Scientist: Let's take the target first, a bacterial protein containing a DUF2188 domain, which is a domain of unknown function. Its sequence, which may be one domain of a longer protein: MTQRYYTLAVREDGVWAPQYGAYSRADVHEEMLDYAERHALKDLRIIVTGDGQAAIDAAIARLNAKRGAK
The starting design is a nanobody: EVQLVESGGGLVQPGGSLRLSCAASGSTISLYATAWYRQAPGKGRELVAGISSGGRIRYADSVKGRFTISRDNAKNTLYLQMNSLRPEDTAVYYCAFSSRGYLLKGLFDYWGQGTLVTVSS

Co-folded model of the target and the binder:
Amino acid sequence: MTQRYYTLAVREDGVWAPQYGAYSRADVHEEMLDYAERHALKDLRIIVTGDGQAAIDAAIARLNAKRGAK
Amino acid sequence: EVQLVESGGGLVQPGGSLRLSCAASGSTISLYATAWYRQAPGKGRELVAGISSGGRIRYADSVKGRFTISRDNAKNTLYLQMNSLRPEDTAVYYCAFSSRGYLLKGLFDYWGQGTLVTVSS
Repeated sequence: MTQRYYTLAVREDGVWAPQYGAYSRADVHEEMLDYAERHALKDLRIIVTGDGQAAIDAAIARLNAKRGAK
Repeated sequence: EVQLVESGGGLVQPGGSLRLSCAASGSTISLYATAWYRQAPGKGRELVAGISSGGRIRYADSVKGRFTISRDNAKNTLYLQMNSLRPEDTAVYYCAFSSRGYLLKGLFDYWGQGTLVTVSS
């Protein structure tokens, strides 16, 4: 059915947004390392969902609903 | 509805150059993440290069320094400049758009029909 999908979420100005996604965690991790040159690790997150844009949207919305995600 | 038409493929010698074009209609290219994929015989489609709606560009490691992705919003067209071509670049090249605006490999919504690039000595 659905495969696991990995998405790099990045927090800027208190807001999480997706920046990159792939079926390979290693692929997304490499992208995260590039972002780490300009972002603190606390502002970088790899999220795991089913493979669909709606699932990714829901996961990002949950990150932004948490206190301090502004 | 979004329609994508690729052009510019052909036969070229190793070390040569080609420029691919992807003309979009039915929507504005700047609203999408836009990308080039390729599929060699017997292999799956792989991302070659992409531009997010916000302008962030990503290349596959195998093409970095040789290929350049760009877009022209006034012409509603996505381009791929391919230099220093190698036989392993032989593939059908597809343009693809994603309505979410970021590069979600494997989850692009709209696809062209493809243009063949053959690199052979």
How does it sit?

Colleague: Everything here is computed, the structures and the outcomes alike: we discuss predicted shifts in binding, and nobody has measured them. Binder residues are numbered sequentially along the chain. In the model, CDR3 does most of the work. It lies along the target strand running from Pro18 to Ala22, next to Tyr5 on another strand, and reaches Gln53, Ile56 and Asp57 on a helix. Binder Leu103 and Lys105 pair backbone to backbone with target Gly21, and Lys105 also forms a salt bridge with target Asp27. Leu104 and Leu107 supply greasy contacts, Tyr102 covers Pro18 and Gln19, and Arg100 meets Gln53 and Asp57. From CDR2, Arg56 and Arg58 face an acidic helix carrying Asp27 and Glu31.

Scientist: Take Leu107Gln/Asp109Glu, both in CDR3. What happens?

Colleague: The pair is predicted to be strongly damaging, so the starting design remains the best design so far. Leu107 packs on target Tyr5, Asp51 and Gly52, and its backbone hydrogen-bonds to Gln53; Asp109 only grazes Gln53. The variant's placement is too uncertain to read new contacts. Glutamine is polar where leucine is greasy, and glutamate is longer than aspartate, but nothing here says which replacement does the harm.

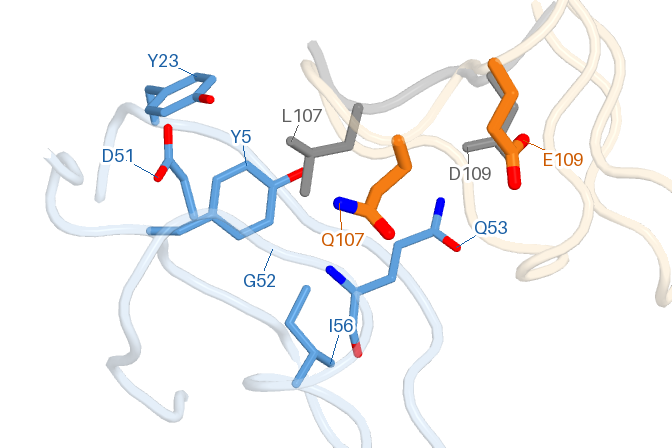
Leu107Gln/Asp109Glu laid onto the earlier design's pose, with the old side chains gray, the new ones orange and target residues including Tyr5, Asp51 and Gln53 blue. Here and below, any dashes link polar atoms that lie close in one sampled model; only those that persist from model to model count as bonds in the text.

Scientist: And Ser99Gly/Tyr102Asn, in the first half of the same loop?

Colleague: This design scores far below the best design so far, which stays unchanged. Ser99 has only a marginal contact with target Gln53, whereas Tyr102 packs on Pro18 and Gln19. Asparagine lacks the tyrosine's large ring, so lost packing is a plausible reason. It stays an inference, because the model gives no reliable pose and Ser99Gly changes too.

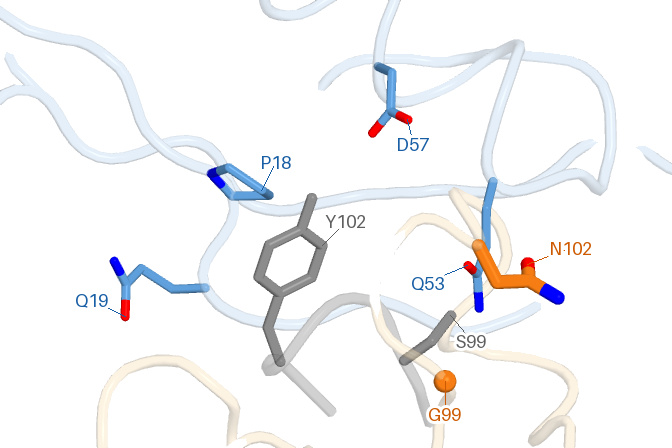
Tyr102Asn/Ser99Gly laid onto the earlier design's pose, near target Pro18, Gln19, Gln53 and Asp57.

Scientist: Now three together: Arg100Lys/Leu103Ile/Leu107Gln. Each looks fairly conservative, apart from the glutamine.

Colleague: Together they are expected to hurt badly, and the starting design is kept. Arg100 hydrogen-bonds to and packs on target Gln53 and forms a salt bridge with Asp57. Leu103 packs on Tyr20 and pairs with Gly21 through its backbone, and Leu107 sits by Tyr5. The prediction doesn't settle on a pose, so the contacts explain little. Lysine keeps the positive charge and isoleucine stays greasy, so the cause can't be assigned.

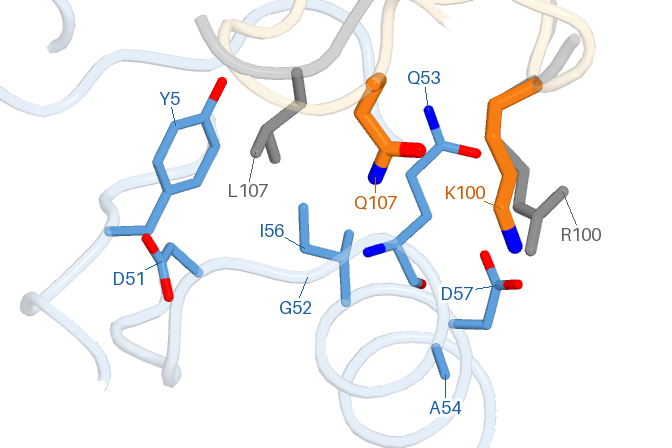
Leu107Gln/Arg100Lys laid onto the earlier design's pose, near target Tyr5, Gln53, Ile56 and Asp57.

Scientist: Let's bring in CDR2: Arg58Lys/Ser99Gly/Asp109Ser.

Colleague: A much poorer predicted binder, so again nothing is carried forward. Arg58 forms salt bridges with target Asp27 and Glu31 and also hydrogen-bonds to Tyr20. Ser99 and Asp109 each make only slight contact with Gln53. Lysine retains the charge but not arginine's broad, flat end group, which may matter beside Tyr20. With three replacements and no dependable pose, that is only a possibility.

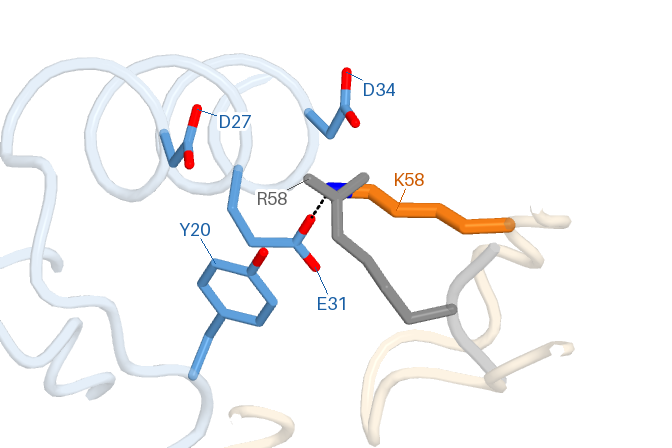
Arg58Lys beside target Tyr20, Asp27, Glu31 and Asp34.

Scientist: What about a single replacement, Gly106Leu?

Colleague: On its own, it is predicted to destabilize the complex severely, and the best design so far keeps its glycine. Gly106 makes only a faint contact with target Tyr23, so there is little direct interaction to lose. The likelier problem is the added bulk: glycine has no side chain, and leucine may not fit there. The model offers no trustworthy pose to confirm it.

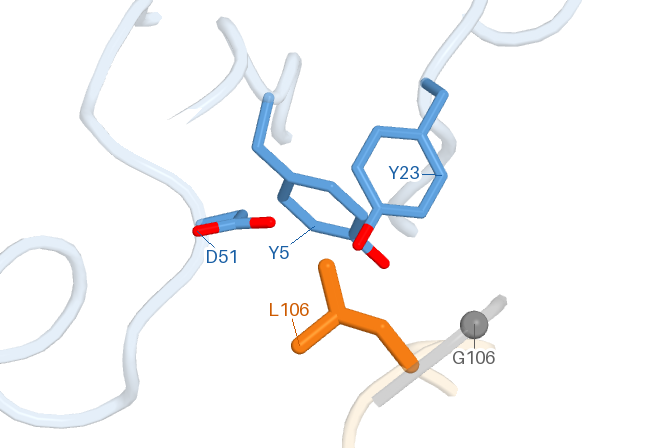
Gly106Leu near target Tyr5, Tyr23 and Asp51.

Scientist: Ser98Asp, then, at the start of the loop?

Colleague: It is predicted to be tolerated, with binding about the same; since it brings no gain, Ser98 stays. The serine hardly meets target Gln53, and the aspartate has no steady contact at all. Elsewhere, Leu104 gains packing on Tyr20 while Arg100 loses its salt bridge with Asp57. A new negative charge close by in the loop might compete for that arginine, though the contacts don't prove it.

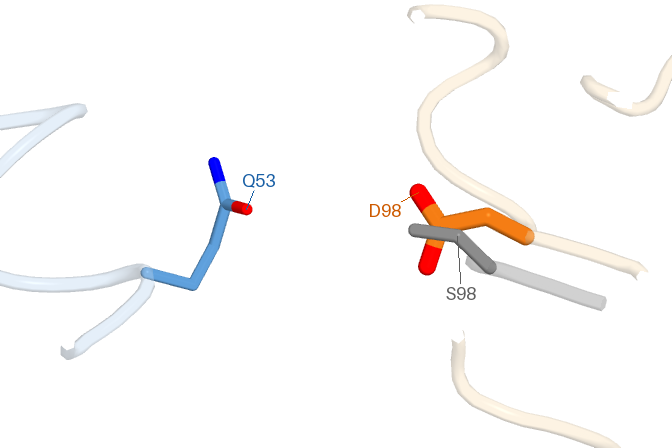
Ser98Asp near target Gln53.

Scientist: Next is Ser99Leu/Tyr102Asp/Gly106Ala.

Colleague: That combination is strongly damaging by prediction, and the starting design still leads. Tyr102 has its packing on target Pro18 and Gln19 to lose, and a small, charged aspartate can't replace an aromatic ring. Ser99 and Gly106 contribute little contact directly. No confident arrangement emerges, so the blame can't be divided among the three.

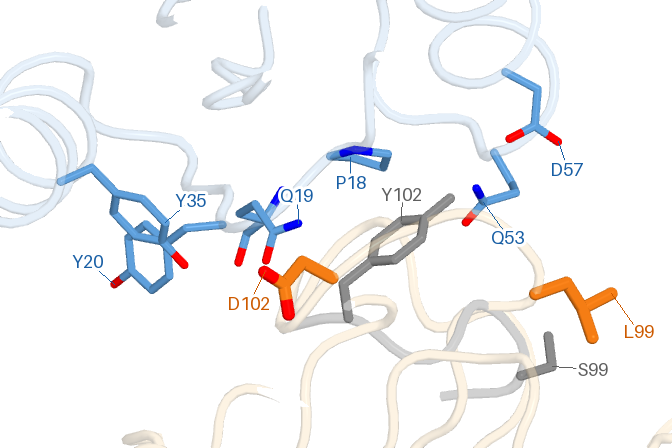
Tyr102Asp/Ser99Leu near target Pro18, Gln19, Tyr20, Tyr35, Gln53 and Asp57.

Scientist: How does Arg100Gln/Lys105Trp/Leu107Ile fare?

Colleague: It scores below the best design so far, a clear loss though not among the most severe, and is not adopted. Arg100 and Lys105 form salt bridges with target Asp57 and Asp27 respectively, and glutamine and tryptophan carry no charge to replace them. Those losses could contribute. Leu107Ile is a subtler change of shape, and with the new pose unclear, its share is unknown.

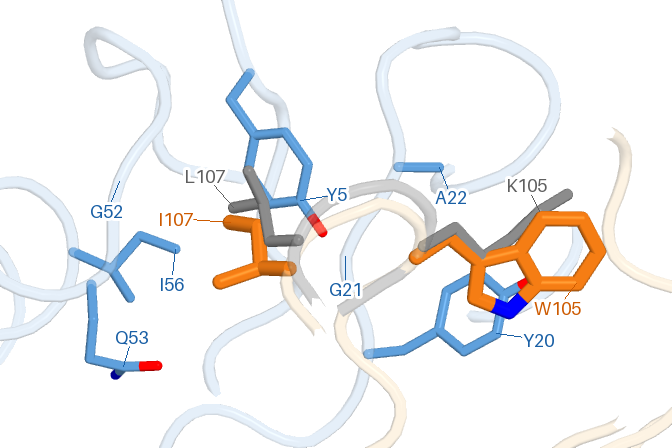
Lys105Trp/Leu107Ile near target Tyr5, Tyr20, Gly21, Ala22 and Gln53.

Scientist: Suppose position 105 keeps its positive charge: Arg58Gln/Lys105Arg/Leu107Ile.

Colleague: Keeping that charge doesn't rescue the combination, which is predicted to bind far more weakly. The starting design stands. Arg58Gln gives up the positive charge that faces target Asp27 and Glu31, a reasonable suspect. Lys105 also touches Tyr20 and Ala22, and Leu107 touches Tyr5, so either of the other replacements could matter. The variant's pose is too doubtful to separate them.

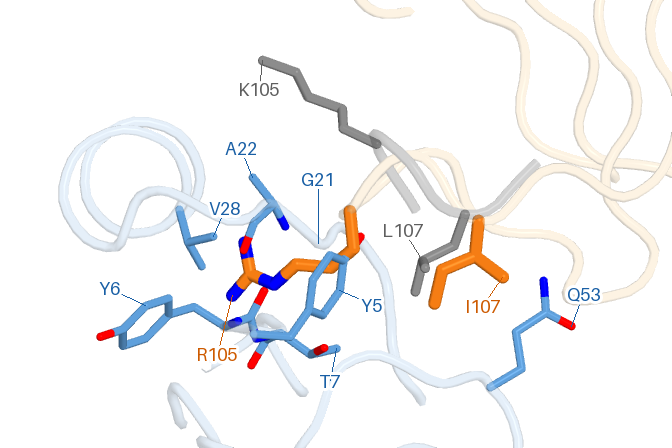
Lys105Arg/Leu107Ile laid onto the earlier design's pose, near target Tyr5, Gly21, Ala22, Val28 and Gln53.

Scientist: Two aromatic replacements next, Tyr102His/Leu107Phe.

Colleague: These are expected to hurt, and by a wide margin, so both original residues remain. Histidine is aromatic but smaller and more polar than tyrosine, so it may cover target Pro18 and Gln19 less well. Phenylalanine is bulkier than leucine beside Tyr5, Asp51 and Gly52. Either could be at fault, and the uncertain pose doesn't help us choose.

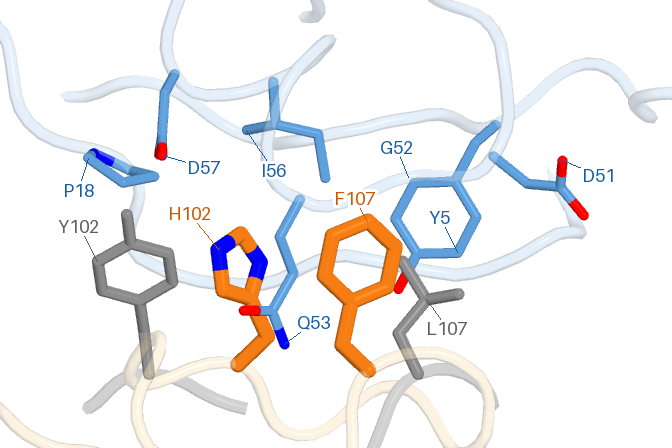
Leu107Phe/Tyr102His laid onto the earlier design's pose, near target Tyr5, Pro18, Gly52, Gln53 and Ile56.

Scientist: Consider Arg100Lys/Lys105Glu/Leu107Gln. The middle replacement reverses a charge.

Colleague: This one is predicted to be strongly advantageous and becomes the best design so far. Lys100 keeps the salt bridge with target Asp57 and the packing on Gln53. Glu105 gives up the salt bridge with Asp27 but retains its backbone bonds to Tyr5 and Gly21, and packs on Ala22 and Tyr23. The Gln107 side chain hydrogen-bonds to Tyr23, Asp51 and the backbone of Gln53. Tyr102 and Leu104 gain packing as well. Those added contacts may explain the gain, but simple charge matching with Asp27 would not predict it, and the three replacements arrive together.

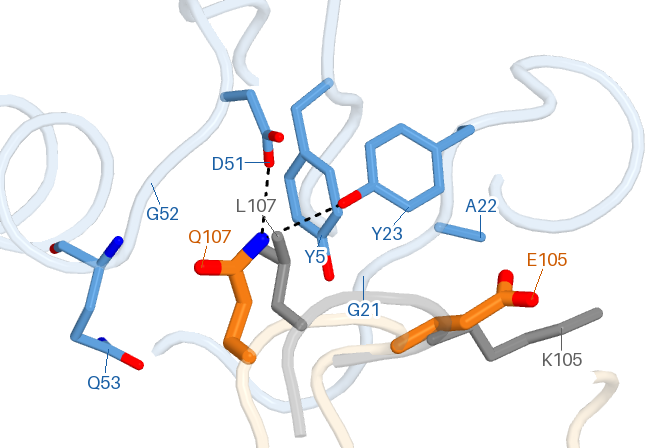
Leu107Gln/Lys105Glu near target Tyr5, Gly21, Ala22, Tyr23, Asp51 and Gln53.

Scientist: From that new design, what does Leu103Ile alone do?

Colleague: It is a better predicted binder, so Ile103 is carried forward. The backbone pairing with target Gly21 survives, and the isoleucine side chain now packs on Tyr20, where the leucine of this design has no listed packing. A branched greasy side chain seems to suit that aromatic neighbor.

There is a useful comparison here. This design is the earlier Arg100Lys/Leu103Ile/Leu107Gln combination plus Lys105Glu. That combination without the glutamate falls far below the start, while this one is well above it. So Lys105Glu is predicted to be decisive in this setting.

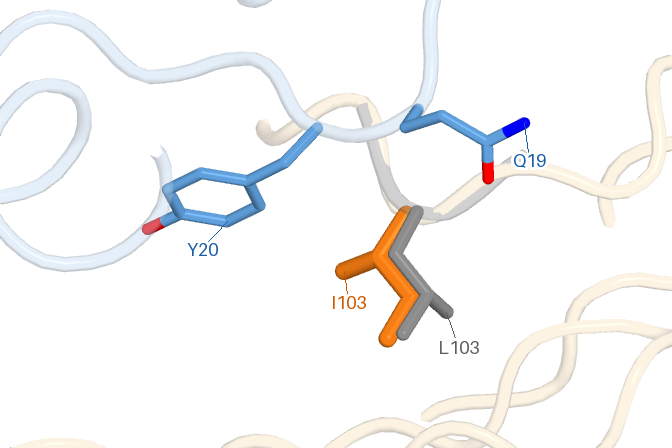
Leu103Ile near target Gln19 and Tyr20.

Scientist: Now Leu104Asn/Gln107Leu, which restores the original leucine at 107.

Colleague: The pair is predicted to stabilize the complex further, and both replacements are kept. Leu104 packs on target Pro18, Tyr20 and Ile56; Asn104 trades that for a hydrogen bond to Gln53 and a backbone one to Tyr5. Leu107 gives up the glutamine's hydrogen bonds and packs on Tyr5 and Asp51. Around them, Tyr102 gains packing on Tyr20 and a hydrogen bond to Gln53, and Glu105 gains one to Tyr20. Asparagine's polar group may suit polar Gln53, but the two replacements can't be credited separately.

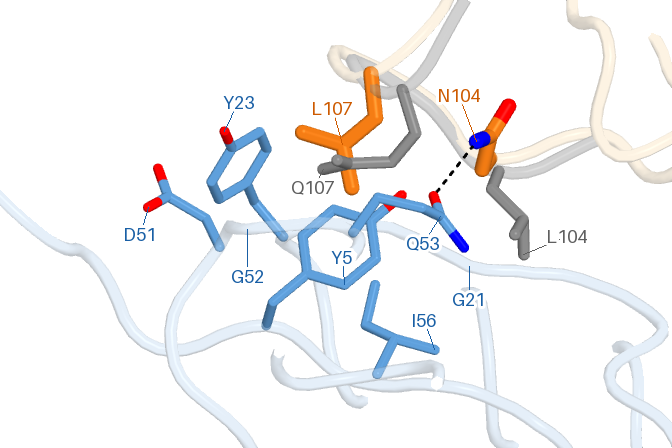
Gln107Leu/Leu104Asn near target Tyr5, Tyr23, Asp51, Gln53 and Ile56.

Scientist: Does position 100 still want lysine? Try Lys100Arg.

Colleague: Reverting it is predicted to be very damaging, so Lys100 stays. Oddly, the arginine keeps both the salt bridge with target Asp57 and the packing on Gln53. The losses are next door: Asn104 drops its hydrogen bonds to Tyr5 and Gln53, and Glu105 drops the one to Tyr20, though it gains another to the backbone of Tyr23. Arginine is larger than lysine, and perhaps its bulk shifts the loop.

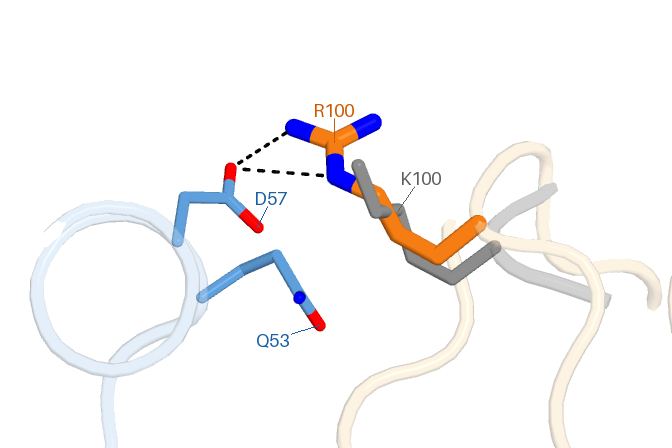
Lys100Arg near target Gln53 and Asp57.

Scientist: And Glu105Met, which removes the negative charge near Asp27?

Colleague: Removing it doesn't help: the design scores far below the best design so far, and Glu105 is retained. Methionine keeps the backbone bonds to target Tyr5 and Gly21 and the packing on Tyr20 and Ala22. What disappears is the side chain's hydrogen bond to Tyr20, which methionine can't make. That loss may contribute, though it seems small for so large a drop.

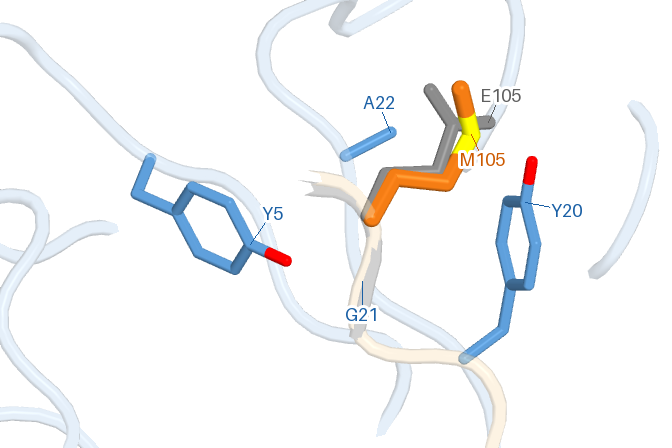
Glu105Met near target Tyr5, Tyr20, Gly21 and Ala22.

Scientist: What of Arg58Asp/Lys100Arg/Leu107Val?

Colleague: A far poorer predicted binder; none of the three is adopted. Lys100Arg is already very harmful by itself in this background, so it may account for much of the fall. Arg58Asp also puts a negative charge where Arg58 forms a salt bridge with target Glu31, which should repel. Valine is shorter than the leucine that packs on Tyr5 and Asp51. With no settled pose, the shares remain unknown.

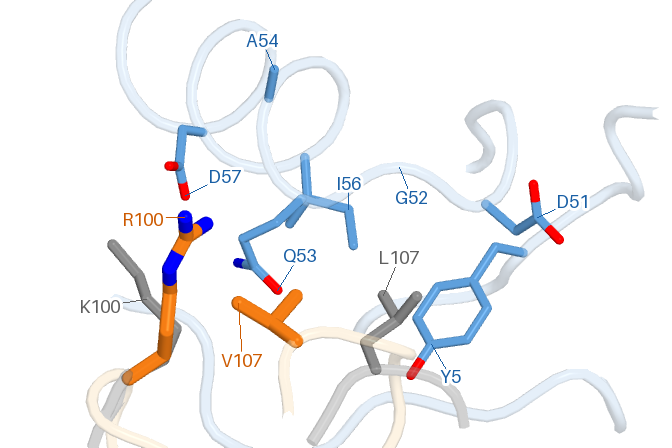
Lys100Arg/Leu107Val laid onto the earlier design's pose, near target Tyr5, Asp51, Gln53 and Asp57.

Scientist: Would the smallest possible side chain be accepted at 106, as Gly106Ala?

Colleague: Even that is predicted to destabilize the complex greatly, so the glycine remains. Ala106 actually gains packing on target Tyr23 and a backbone hydrogen bond to Tyr5. Meanwhile Asn104 loses its bond to Gln53 and swaps its backbone bond to Tyr5 for a side-chain one, and Glu105 exchanges Tyr20 for the backbone of Tyr23. Glycine's lack of a side chain probably matters to how the loop settles, more than any contact of its own.

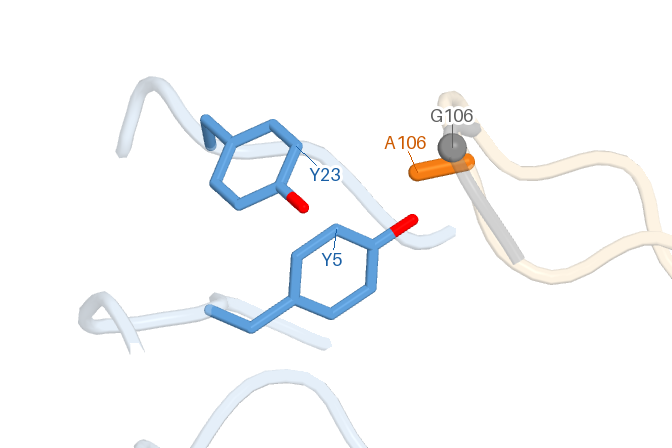
Gly106Ala near target Tyr5 and Tyr23.

Scientist: Arg56Gly/Tyr102Ser/Leu107Asn shortens three side chains at once. The result?

Colleague: Severe predicted damage, and the best design so far is untouched. Arg56 forms salt bridges with target Glu31 and Asp34 and packs on Tyr35; Tyr102 packs on Pro18, Gln19 and Tyr20; Leu107 packs on Tyr5 and Asp51. Glycine and serine can't supply that charge or that ring, and asparagine is polar rather than greasy. Any of these could hurt, and the pose is too unsure to rank them.

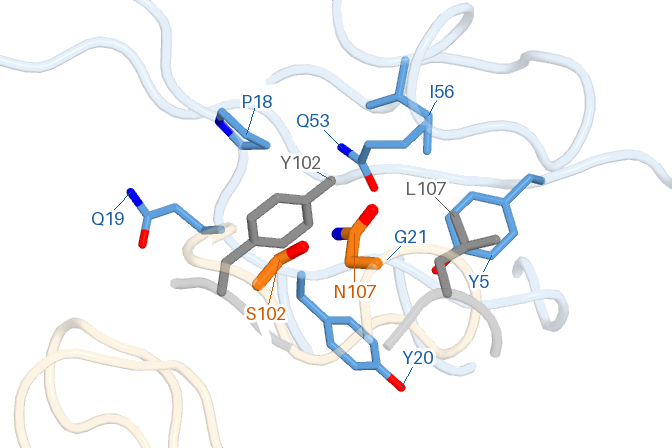
Tyr102Ser/Leu107Asn laid onto the earlier design's pose, near target Tyr5, Pro18, Gln19, Tyr20 and Gln53.

Scientist: And Gly106Tyr/Leu107Ser?

Colleague: It is expected to hurt heavily, and neither replacement is taken up. Tyrosine puts a large ring where even a methyl group is poorly received, so bulk at 106 is a likely contributor. Serine also lacks the greasy surface Leu107 offers target Tyr5. Again, the model finds no firm pose, and the two effects can't be separated.

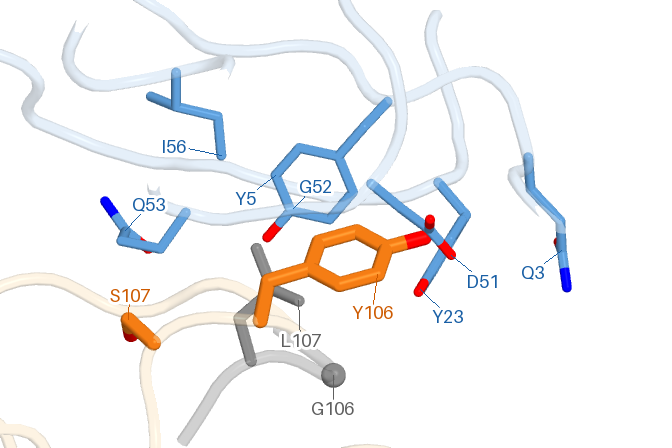
Gly106Tyr/Leu107Ser laid onto the earlier design's pose, near target Tyr5, Tyr23, Asp51 and Gln53.

Scientist: So which design finishes best?

Colleague: The one carrying Arg100Lys/Leu103Ile/Leu104Asn/Lys105Glu relative to the start, with Leu107 back in place. It is predicted to bind far better than the starting design. Final design: EVQLVESGGGLVQPGGSLRLSCAASGSTISLYATAWYRQAPGKGRELVAGISSGGRIRYADSVKGRFTISRDNAKNTLYLQMNSLRPEDTAVYYCAFSSKGYINEGLFDYWGQGTLVTVSS

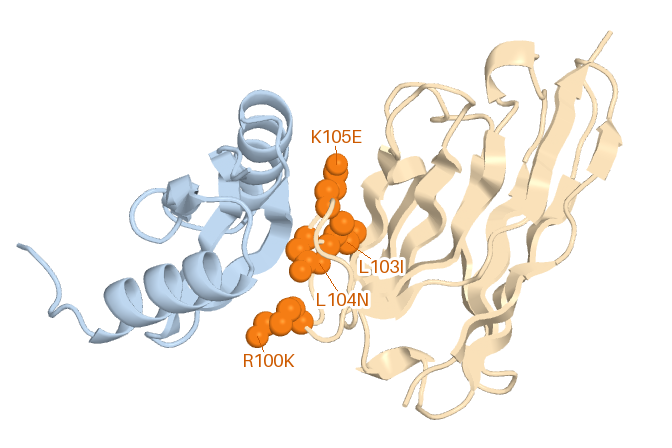
The whole final complex, with the target pale blue, the binder pale orange and the side chains that differ from the start as orange spheres.

Scientist: What, then, does this target want from a binder?

Colleague: The predictions favor a CDR3 that pairs with the strand at target Gly21, using small adjustments. The clearest lessons come from single replacements. At 100, lysine is favored over arginine in the final background, although both reach Asp57. At 103, isoleucine is favored over leucine beside Tyr20. At 105, glutamate beats methionine, and the comparison we drew favors it over lysine, despite Asp27 nearby; the contacts only partly explain why. At 106, glycine is favored, and both alanine and leucine are costly.

Other lessons are less certain, because the replacements came in groups. Asparagine at 104 looks useful near Gln53, but it arrived with Leu107. At 107, a greasy leucine is the safer choice; glutamine worked in one setting, while isoleucine, valine, phenylalanine, asparagine and serine appear only in losing combinations. At 102, a full tyrosine ring over Pro18, Gln19 and Tyr20 is favored, since no design without it did well. In CDR2, the predictions favor keeping arginine at 56 and 58 to meet the acidic helix, with Glu31 as the shared partner.

What to avoid is bulk at 106, loss of the ring at 102 and loss of positive charge facing Glu31. Matching charges on paper isn't enough either: position 105 shows a salt bridge given up in a design that is still predicted to improve.